Designing a minibinder against ribosomal protein uS11

The target was small ribosomal subunit protein uS11 from Thermosipho africanus.

Target sequence: MAKKTRRVVKRKKKLTVDRGVVHIKSTYNNTIITLTDPDGKVITWGSGGTAGFQGTRKGTPYAAQLAADQVAKEAVKLGMKKVDILVKGPGSGREAAIRTFQAAGLEIGVIKDVTPIPFNGCRPKKKRV

Starting binder: DSYEEAEEVAKQIIEEVKQEEPNASPDEFMYYVFKRLMEFLKENGDYDAEPFLDLLLEELENQ

This is the structural model for those sequences.
């Protein structure tokens, strides 16, 4: 059951996948790449683990490149032509992932670093609701 | 309040993975949580993925 506020989040319907948003989330141990439509609906995803790496290699730039390649290939299969890139996190794989999307033939629109700044409220968000 | 819903869903998924995979390493745990979250978001296409991805990234960073 959907418990969200019924805001303008749903005012736009996904009709085609000619444009999308790539979310590159990276940590020291992992790079996670998620392809969404412009409304944020998940289409496909990849990580170092899904690219066949096991153990400590999931966070390397090479693992990020392979994960990005898998996602980019799916985007091209869907007929996607242009993507905006949102990068979050300090990992080293983000540049490799961006180059991989360019090499796959996707036009890169906006590249934006959206790393959040933690509030100093003595509260990690994950601990407090 | 999409953040409240995202947090509740993420907590539920985390708890389910803890019960099903109690011996998972931190990397395996985060992978299982991520996988289930992505499956949830694909089934529930009305949700924005970004708040869920933000919460997941924060959990990964705290490992």
């Amino acid at each position: 059951m959907a418990k969200k506020t019924r805001r303008v989040v749903k005012r736009k319907k996904k009709l085609t996948v000619d444009r999308g948003v790539v979310h590159i989330k990276s940590t020291y141990n992992n790079t996670i790449i998620t392809l969404t439509d412009p409304d944020g609906k998940v289409i496909t995803w990849g990580s170092g683990g899904t690219a066949g790496f096991q153990g400590t290699r999931k966070g390397t730039p090479y693992a990020a490149q392979l994960a990005a390649d898998q996602v980019a290939k799916e985007a091209v299969k869907l007929g996607m032509k242009k993507v905006d890139i949102l990068v979050k996190g300090p990992g080293s794989g983000r540049e490799a992932a961006i180059r991989t999307f360019q090499a796959a033939g996707l036009e890169i629109g906006v590249i934006k670093d959206v790393t959040p700044i933690p509030f100093n409220g003595c509260r990690p968000k994950k601990k407090r609701v | 309040d999409s953040y409240e819903e995202a947090e509740e869903v993420a907590k539920q998924i985390i708890e389910e993975v803890k019960q099903e995979e109690p011996n998972a390493s931190p990397d395996e745990f985060m992978y299982y949580v991520f996988k289930r979250l992505m499956e949830f978001l694909k089934e529930n296409g009305d949700y924005d993925a970004e708040p869920f991805l933000d919460l997941l990234l924060e959990e990964l960073e705290n490992q």

All the structures and binding effects described here were inferred by computation rather than observed.

Round 1. The first mutation was E50F, at a binder glutamate that rested against the target's His23. The thing to know about E50F is that it was predicted to weaken the interaction, so the starting design remained the reference. No reliable pose emerged, which left the cause unclear.

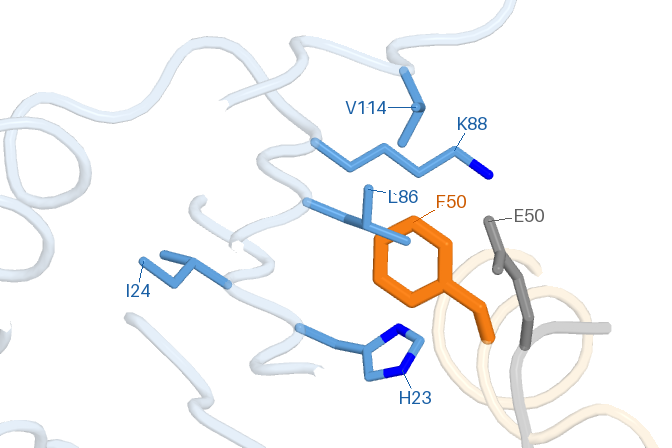
E50F by target His23, Leu86 and Lys88, with the old side chain gray, the new one orange and target residues blue. Dashes in these pictures mark polar contacts in a single prediction; some don't hold up in repeat predictions, and the text doesn't count them.

Round 2. Next came Y31T, D48W, A49H and L57Q. On the target, binder Tyr31 had touched Trp45 and Thr50, Asp48 had grazed Asp39 and Gly40, Ala49 had shared a backbone hydrogen bond with Gly40, and Leu57 had met Lys25, Thr27 and Lys88. As for this combination, the prediction was looser binding. The binder could not be placed with confidence, and no single mutation could be blamed.

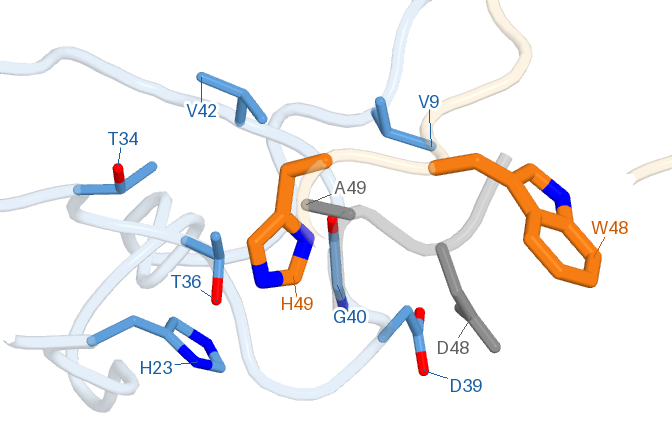
A49H and D48W near target His23, Asp39 and Gly40.

Round 3. M30E replaced a binder methionine with no consistent target contact. The M30E variant was predicted to bind better and became the reference. Glu30 hydrogen-bonded to the target's Asn30 and formed a salt bridge with its Lys58. Those polar links probably outweighed the contact that binder Leu53 lost with target His23 as the pose moved.

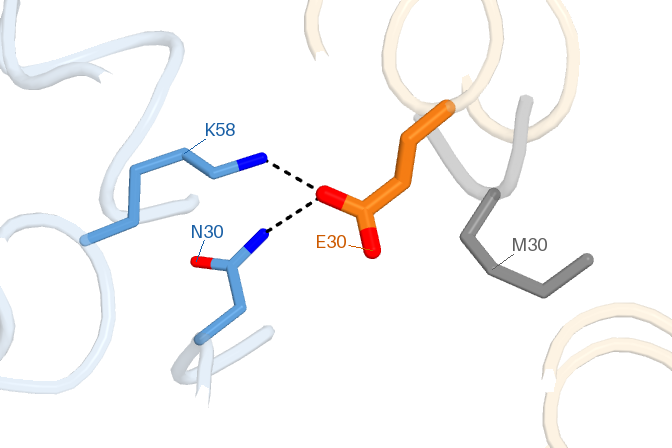
M30E with target Asn30 and Lys58.

Round 4. F34L, G45P, A49V and E50F came together. Binder Phe34 had touched target Ile32 and Trp45, Gly45 had grazed target Lys41, and Ala49 had its backbone bond to target Gly40. Glu50 now had a hydrogen bond to target His23 and a salt bridge to Lys25. The thing to know about this set is that it greatly strengthened the predicted interaction, making a new reference. In a shifted pose, Leu34 kept the same partners, Pro45 settled against Lys41, and Val49 met target His23 and Thr34. Phe50 spread across the target's strands, touching His23, Ile24, Lys25, Leu86, Val87, Lys88 and Val114. Added nonpolar contact probably helped, though the credit could not be divided. Notice that E50F alone had lost ground, so its context may have mattered.

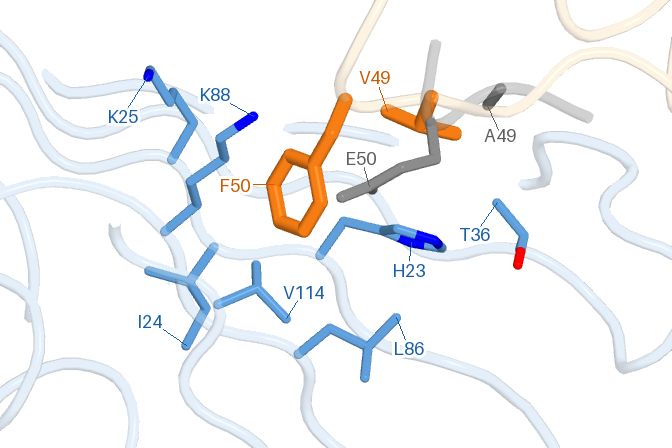
E50F and A49V with target His23, Lys25, Leu86 and Lys88.

Round 5. K42R and F50L changed a binder lysine lying against target Val42 and that same phenylalanine. As for this pair, the prediction was tighter binding, and both mutations entered the reference. The pose moved, Arg42 met target Lys41, and Leu50 kept the strand contacts except Ile24 and Val114. Binder Tyr3 and Ala6 reached target Phe119, and Pro45 reached target Gly40. Leucine may have fitted the patch more comfortably, but neither mutation was tested alone.

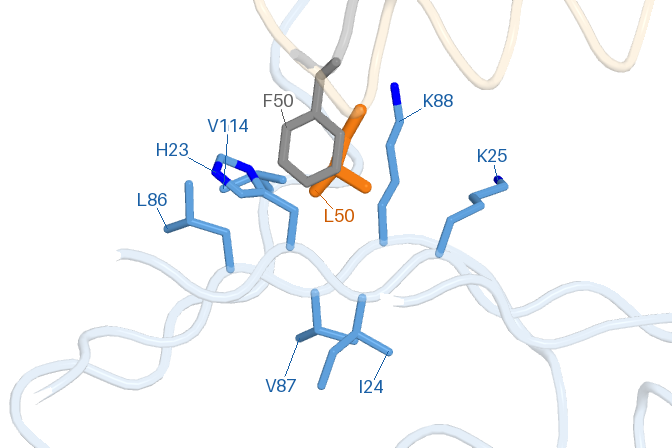
F50L against target His23, Lys25, Leu86, Val87 and Lys88.

Round 6. R42K and F52M replaced the binder arginine on target Lys41 and a phenylalanine that brushed target Phe119. This variant was predicted to bind about as well, and the reference stayed. Lys42 returned to target Val42, Met52 found no regular partner, and the recent gains at binder Tyr3, Ala6 and Pro45 disappeared. Those contacts therefore seemed dispensable.

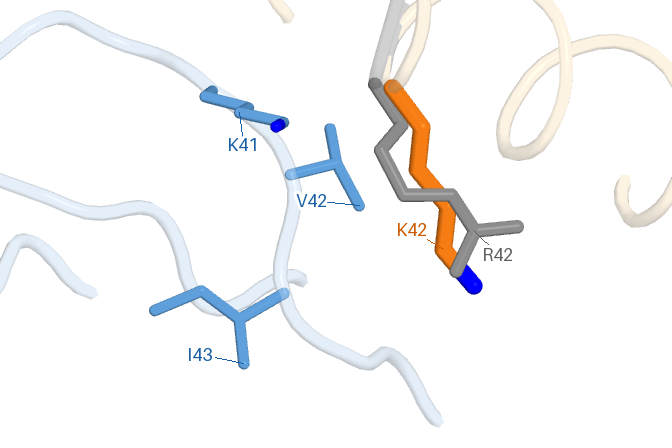
R42K beside target Lys41, Val42 and Ile43.

Round 7. R42I again changed the binder arginine touching target Lys41. The thing to know about R42I is that it sharply weakened the modelled interaction. The pose shifted, and Ile42 and Val49 met target Val42. The losses elsewhere matched those tolerated in round 6, so contacts did not explain the drop. Perhaps this position preferred a long, positively charged side chain to a branched, nonpolar one.

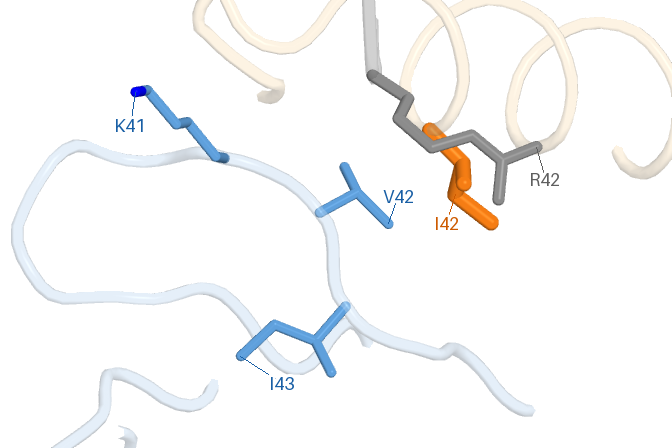
R42I beside target Lys41, Val42 and Ile43.

Round 8. P51F replaced a binder proline resting on target Phe119. As for P51F, predicted binding was much like that of the reference, which was retained. Phe51 only skimmed target Lys88, and the repositioned binder's Tyr3 and Ala6 left Phe119. Again, that target ring appeared to matter little.

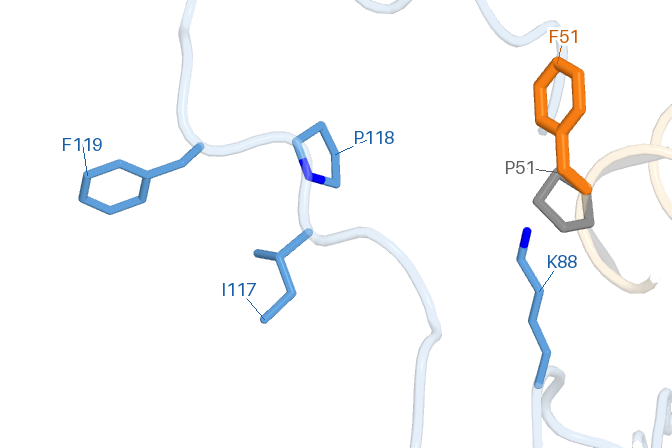
P51F near target Lys88 and Phe119.

Round 9. L50D put a charge where the binder's leucine covered target His23, Lys25 and Leu86 through Lys88. The L50D variant was predicted to bind far worse. Asp50 kept only His23, with a hydrogen bond, while the pose shifted and binder Arg42 left target Lys41. A short carboxylate probably could not replace the nonpolar packing, even with lysines nearby.

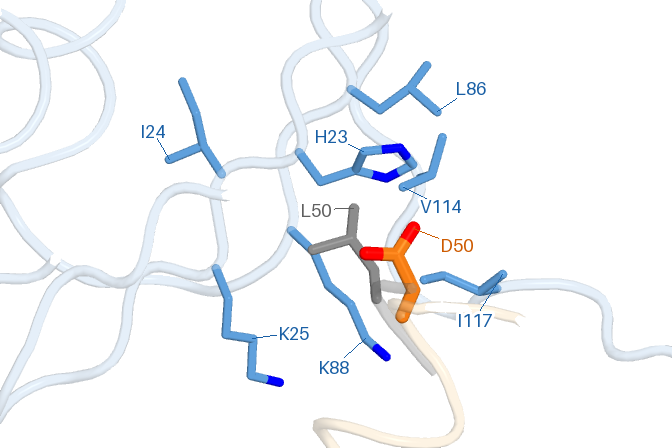
L50D among target His23, Lys25, Leu86 and Lys88.

Round 10. This round combined K35M, L41S, R42H and N44H. Binder Lys35 had lain on target Trp45, Leu41 had brushed target Gly40 and Val42, Arg42 had met target Lys41, and Asn44 had no steady partner. The thing to know here is that the predicted interaction became much weaker. Without a dependable pose, the cause could not be traced.

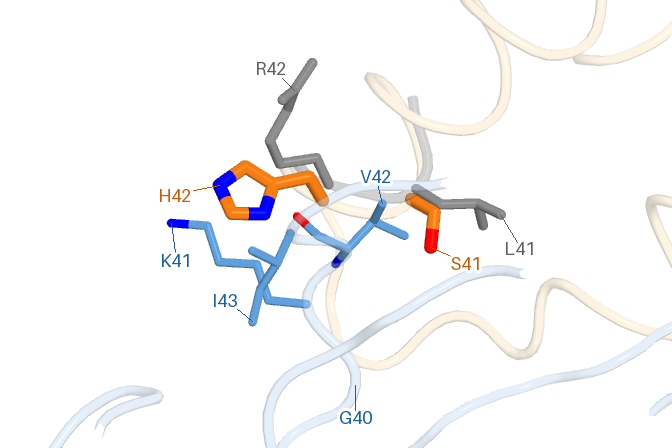
R42H and L41S laid onto the earlier design's pose, near target Gly40, Lys41 and Val42.

Round 11. D27Y replaced a binder aspartate that touched the target's Gln54, hydrogen-bonded to its Gly55 backbone and formed a salt bridge with its Lys58. As for D27Y, the prediction was far looser binding. Tyr27 kept Gln54 and bonded to the backbone of target Gly49, which apparently could not make up for losing the Gly55 bond and the charge pair.

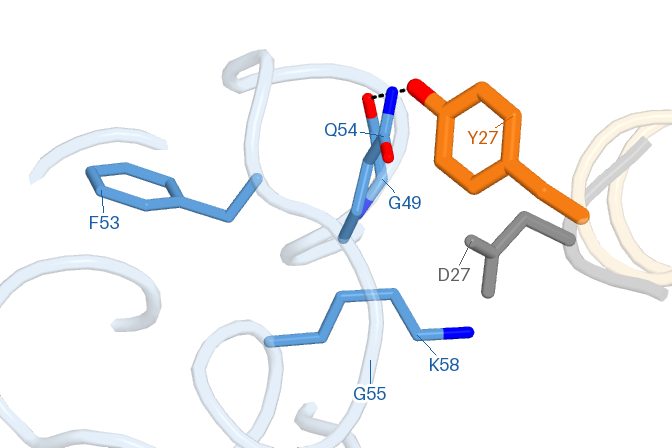
D27Y with target Gly49, Gln54, Gly55 and Lys58.

Round 12. E30D shortened the binder glutamate that engaged target Asn30 and Lys58. The E30D variant was predicted to bind worse. The salt bridge survived, but the Asn30 hydrogen bond went, as did the contacts of binder Tyr3, Ala6 and Pro51 with target Phe119. Since the charge was unchanged, reach was the likely issue.

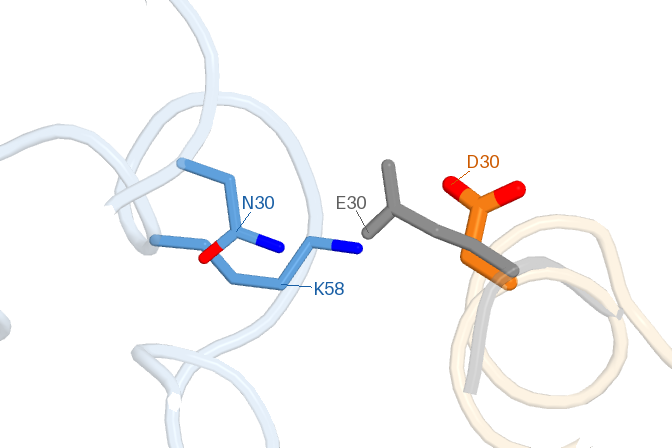
E30D with target Asn30 and Lys58.

Round 13. D27L and D54E changed two binder aspartates, the first engaging target Gln54, Gly55 and Lys58, the second forming salt bridges with target Lys25 and Lys88. The thing to know about this pair is that it weakened the computed interaction. Glu54 preserved both bridges, whereas Leu27 kept only Gln54. Elsewhere, binder Met38 and Leu50 gained target Val42 and Ile24 respectively, and Lys35 lost target Trp45. Given round 11, position 27 was the likelier cause.

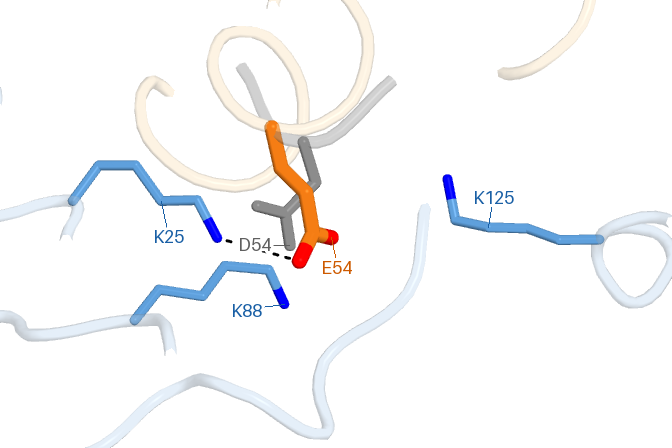
D54E with target Lys25, Lys88 and Lys125.

Round 14. Y3Q and F40G replaced a binder tyrosine on target Phe119 and a phenylalanine with no lasting target contact. As for these two, much looser binding was predicted. Neither new residue held a contact, and as the pose moved, binder Ala6 lost Phe119 and Leu50 lost target Val87. Because Phe119 had seemed dispensable, glycine may have destabilized the binder's second helix, though that was not tested separately.

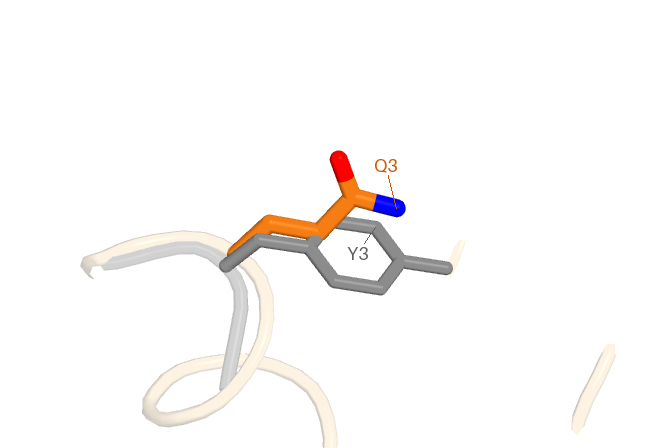
Y3Q with the old binder laid onto the new pose and no target residue near enough to draw.

Round 15. L53I moved the branch point of a binder side chain touching target Lys25 and Ile32. The L53I variant was predicted to bind about as well and was not carried forward. Ile53 kept both partners, which apparently sufficed, although the pose shifted and binder Tyr3, Ala6 and Pro51 left target Phe119.

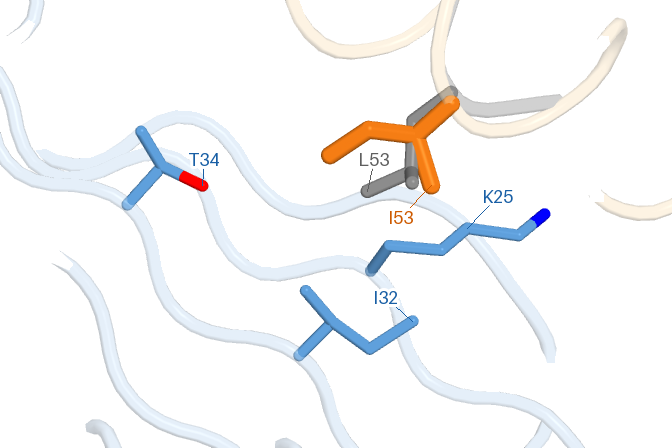
L53I near target Lys25, Ile32 and Thr34, with the old binder laid onto the new pose.

Round 16. L34Y and M38Q changed two binder residues on target Trp45, with Leu34 also touching target Ile32 and Met38 touching target Thr34. The thing to know about this pair is that it greatly weakened the predicted interaction. No trustworthy pose was found, but added bulk and polarity may have suited this largely nonpolar patch poorly.

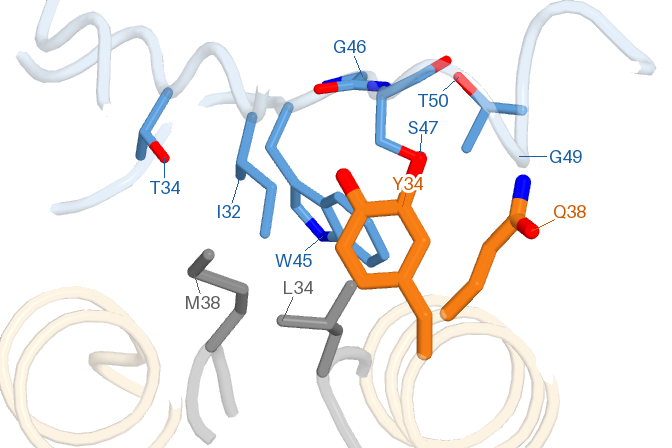
L34Y and M38Q near target Ile32, Thr34 and Trp45.

Round 17. Then came D27S, Y31V, K35Y and F52Y. Binder Asp27 had engaged target Gln54, Gly55 and Lys58, Tyr31 and Lys35 had shared target Trp45, Tyr31 had also met target Thr50, and Phe52 had grazed target Phe119. As for this set, the prediction was far looser binding. Ser27 kept only Gln54, Val31 moved to target Gly49, Tyr35 stayed on Trp45, and Tyr52 had no stable partner. Losing the acid at 27 and the ring at 31 plausibly both contributed.

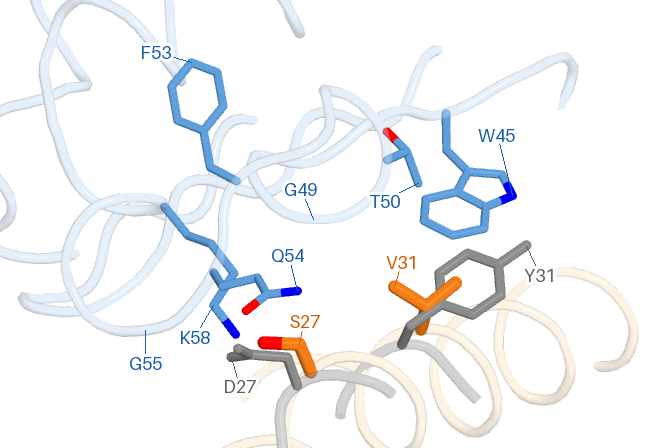
D27S and Y31V with target Trp45, Gly49, Gln54 and Lys58.

Round 18. E30H, Y31L, M38F and D54E were combined. Binder Glu30 had engaged target Asn30 and Lys58, Tyr31 and Met38 had rested on target Trp45 and nearby threonines, and Asp54 had paired with target Lys25 and Lys88. This variant was predicted to bind far worse, and its placement was uncertain. Losing Glu30 was one plausible cause, given rounds 3 and 12.

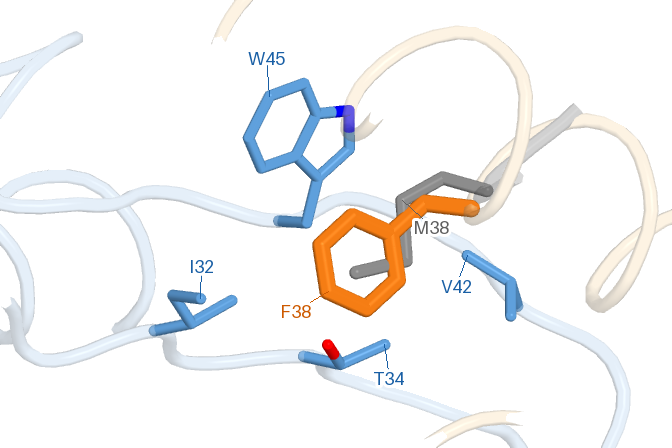
M38F laid onto the earlier design's pose, near target Ile32, Thr34, Val42 and Trp45.

Round 19. Here the mutations were D27Q, D46W, D48N and L53Y. Binder Asp27 had held the site around target Lys58, Asp46 and Asp48 had touched target Pro124 and Gly121 respectively, and Leu53 had met target Lys25 and Ile32. The thing to know about this set is that it severely weakened the predicted interaction. There was no convincing pose to interpret, though either the lost acids or the added bulk could have mattered.

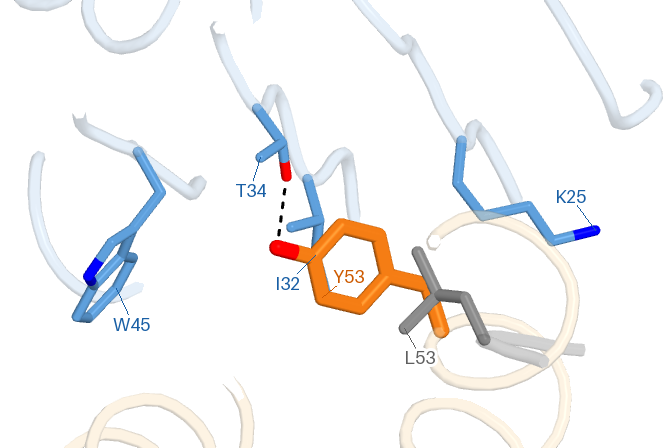
L53Y near target Lys25, Ile32, Thr34 and Trp45.

The best design overall was the reference from round 5, carrying M30E, F34L, K42R, G45P, A49V and E50L. It was predicted to bind far better than the start, with a confidently modelled interface.

Final binder: DSYEEAEEVAKQIIEEVKQEEPNASPDEFEYYVLKRLMEFLRENPDYDVLPFLDLLLEELENQ

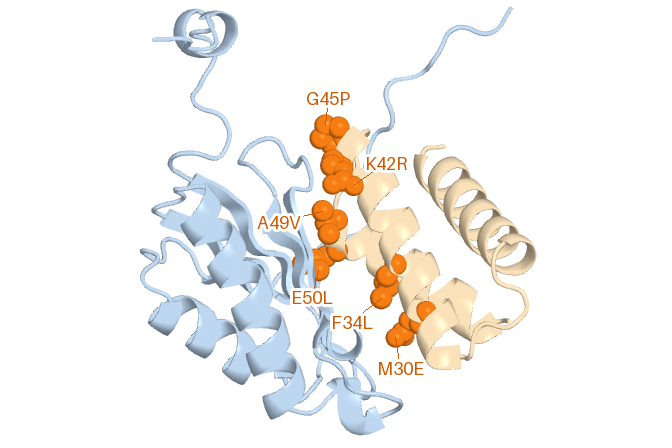
The final complex, with the target pale blue, the binder pale orange and side chains that differ from the start as orange spheres.

So what did this target want? The predictions favored two binder acids at target Lys58: Asp27, which also bonded to the target's Gly55 backbone, and Glu30, long enough to reach its Asn30. They favored a nonpolar residue at binder position 50, leucine in the best design, across the target strands bearing His23 and Leu86. Beside it sat binder Val49, leucine or isoleucine at 53, and an acid at 54 paired with target Lys25 and Lys88. Binder Tyr31, Leu34 and Met38 covered target Trp45, though the evidence for them came only from combined mutations. Arginine or lysine suited binder position 42, while contacts with target Phe119 looked optional.

On the binder, the predictions argued against removing the acid at 27, shortening it at 30, or placing aspartate at 50 or isoleucine at 42. Less directly, they also discouraged polar replacements at 34 and 38, and glycine within the second helix.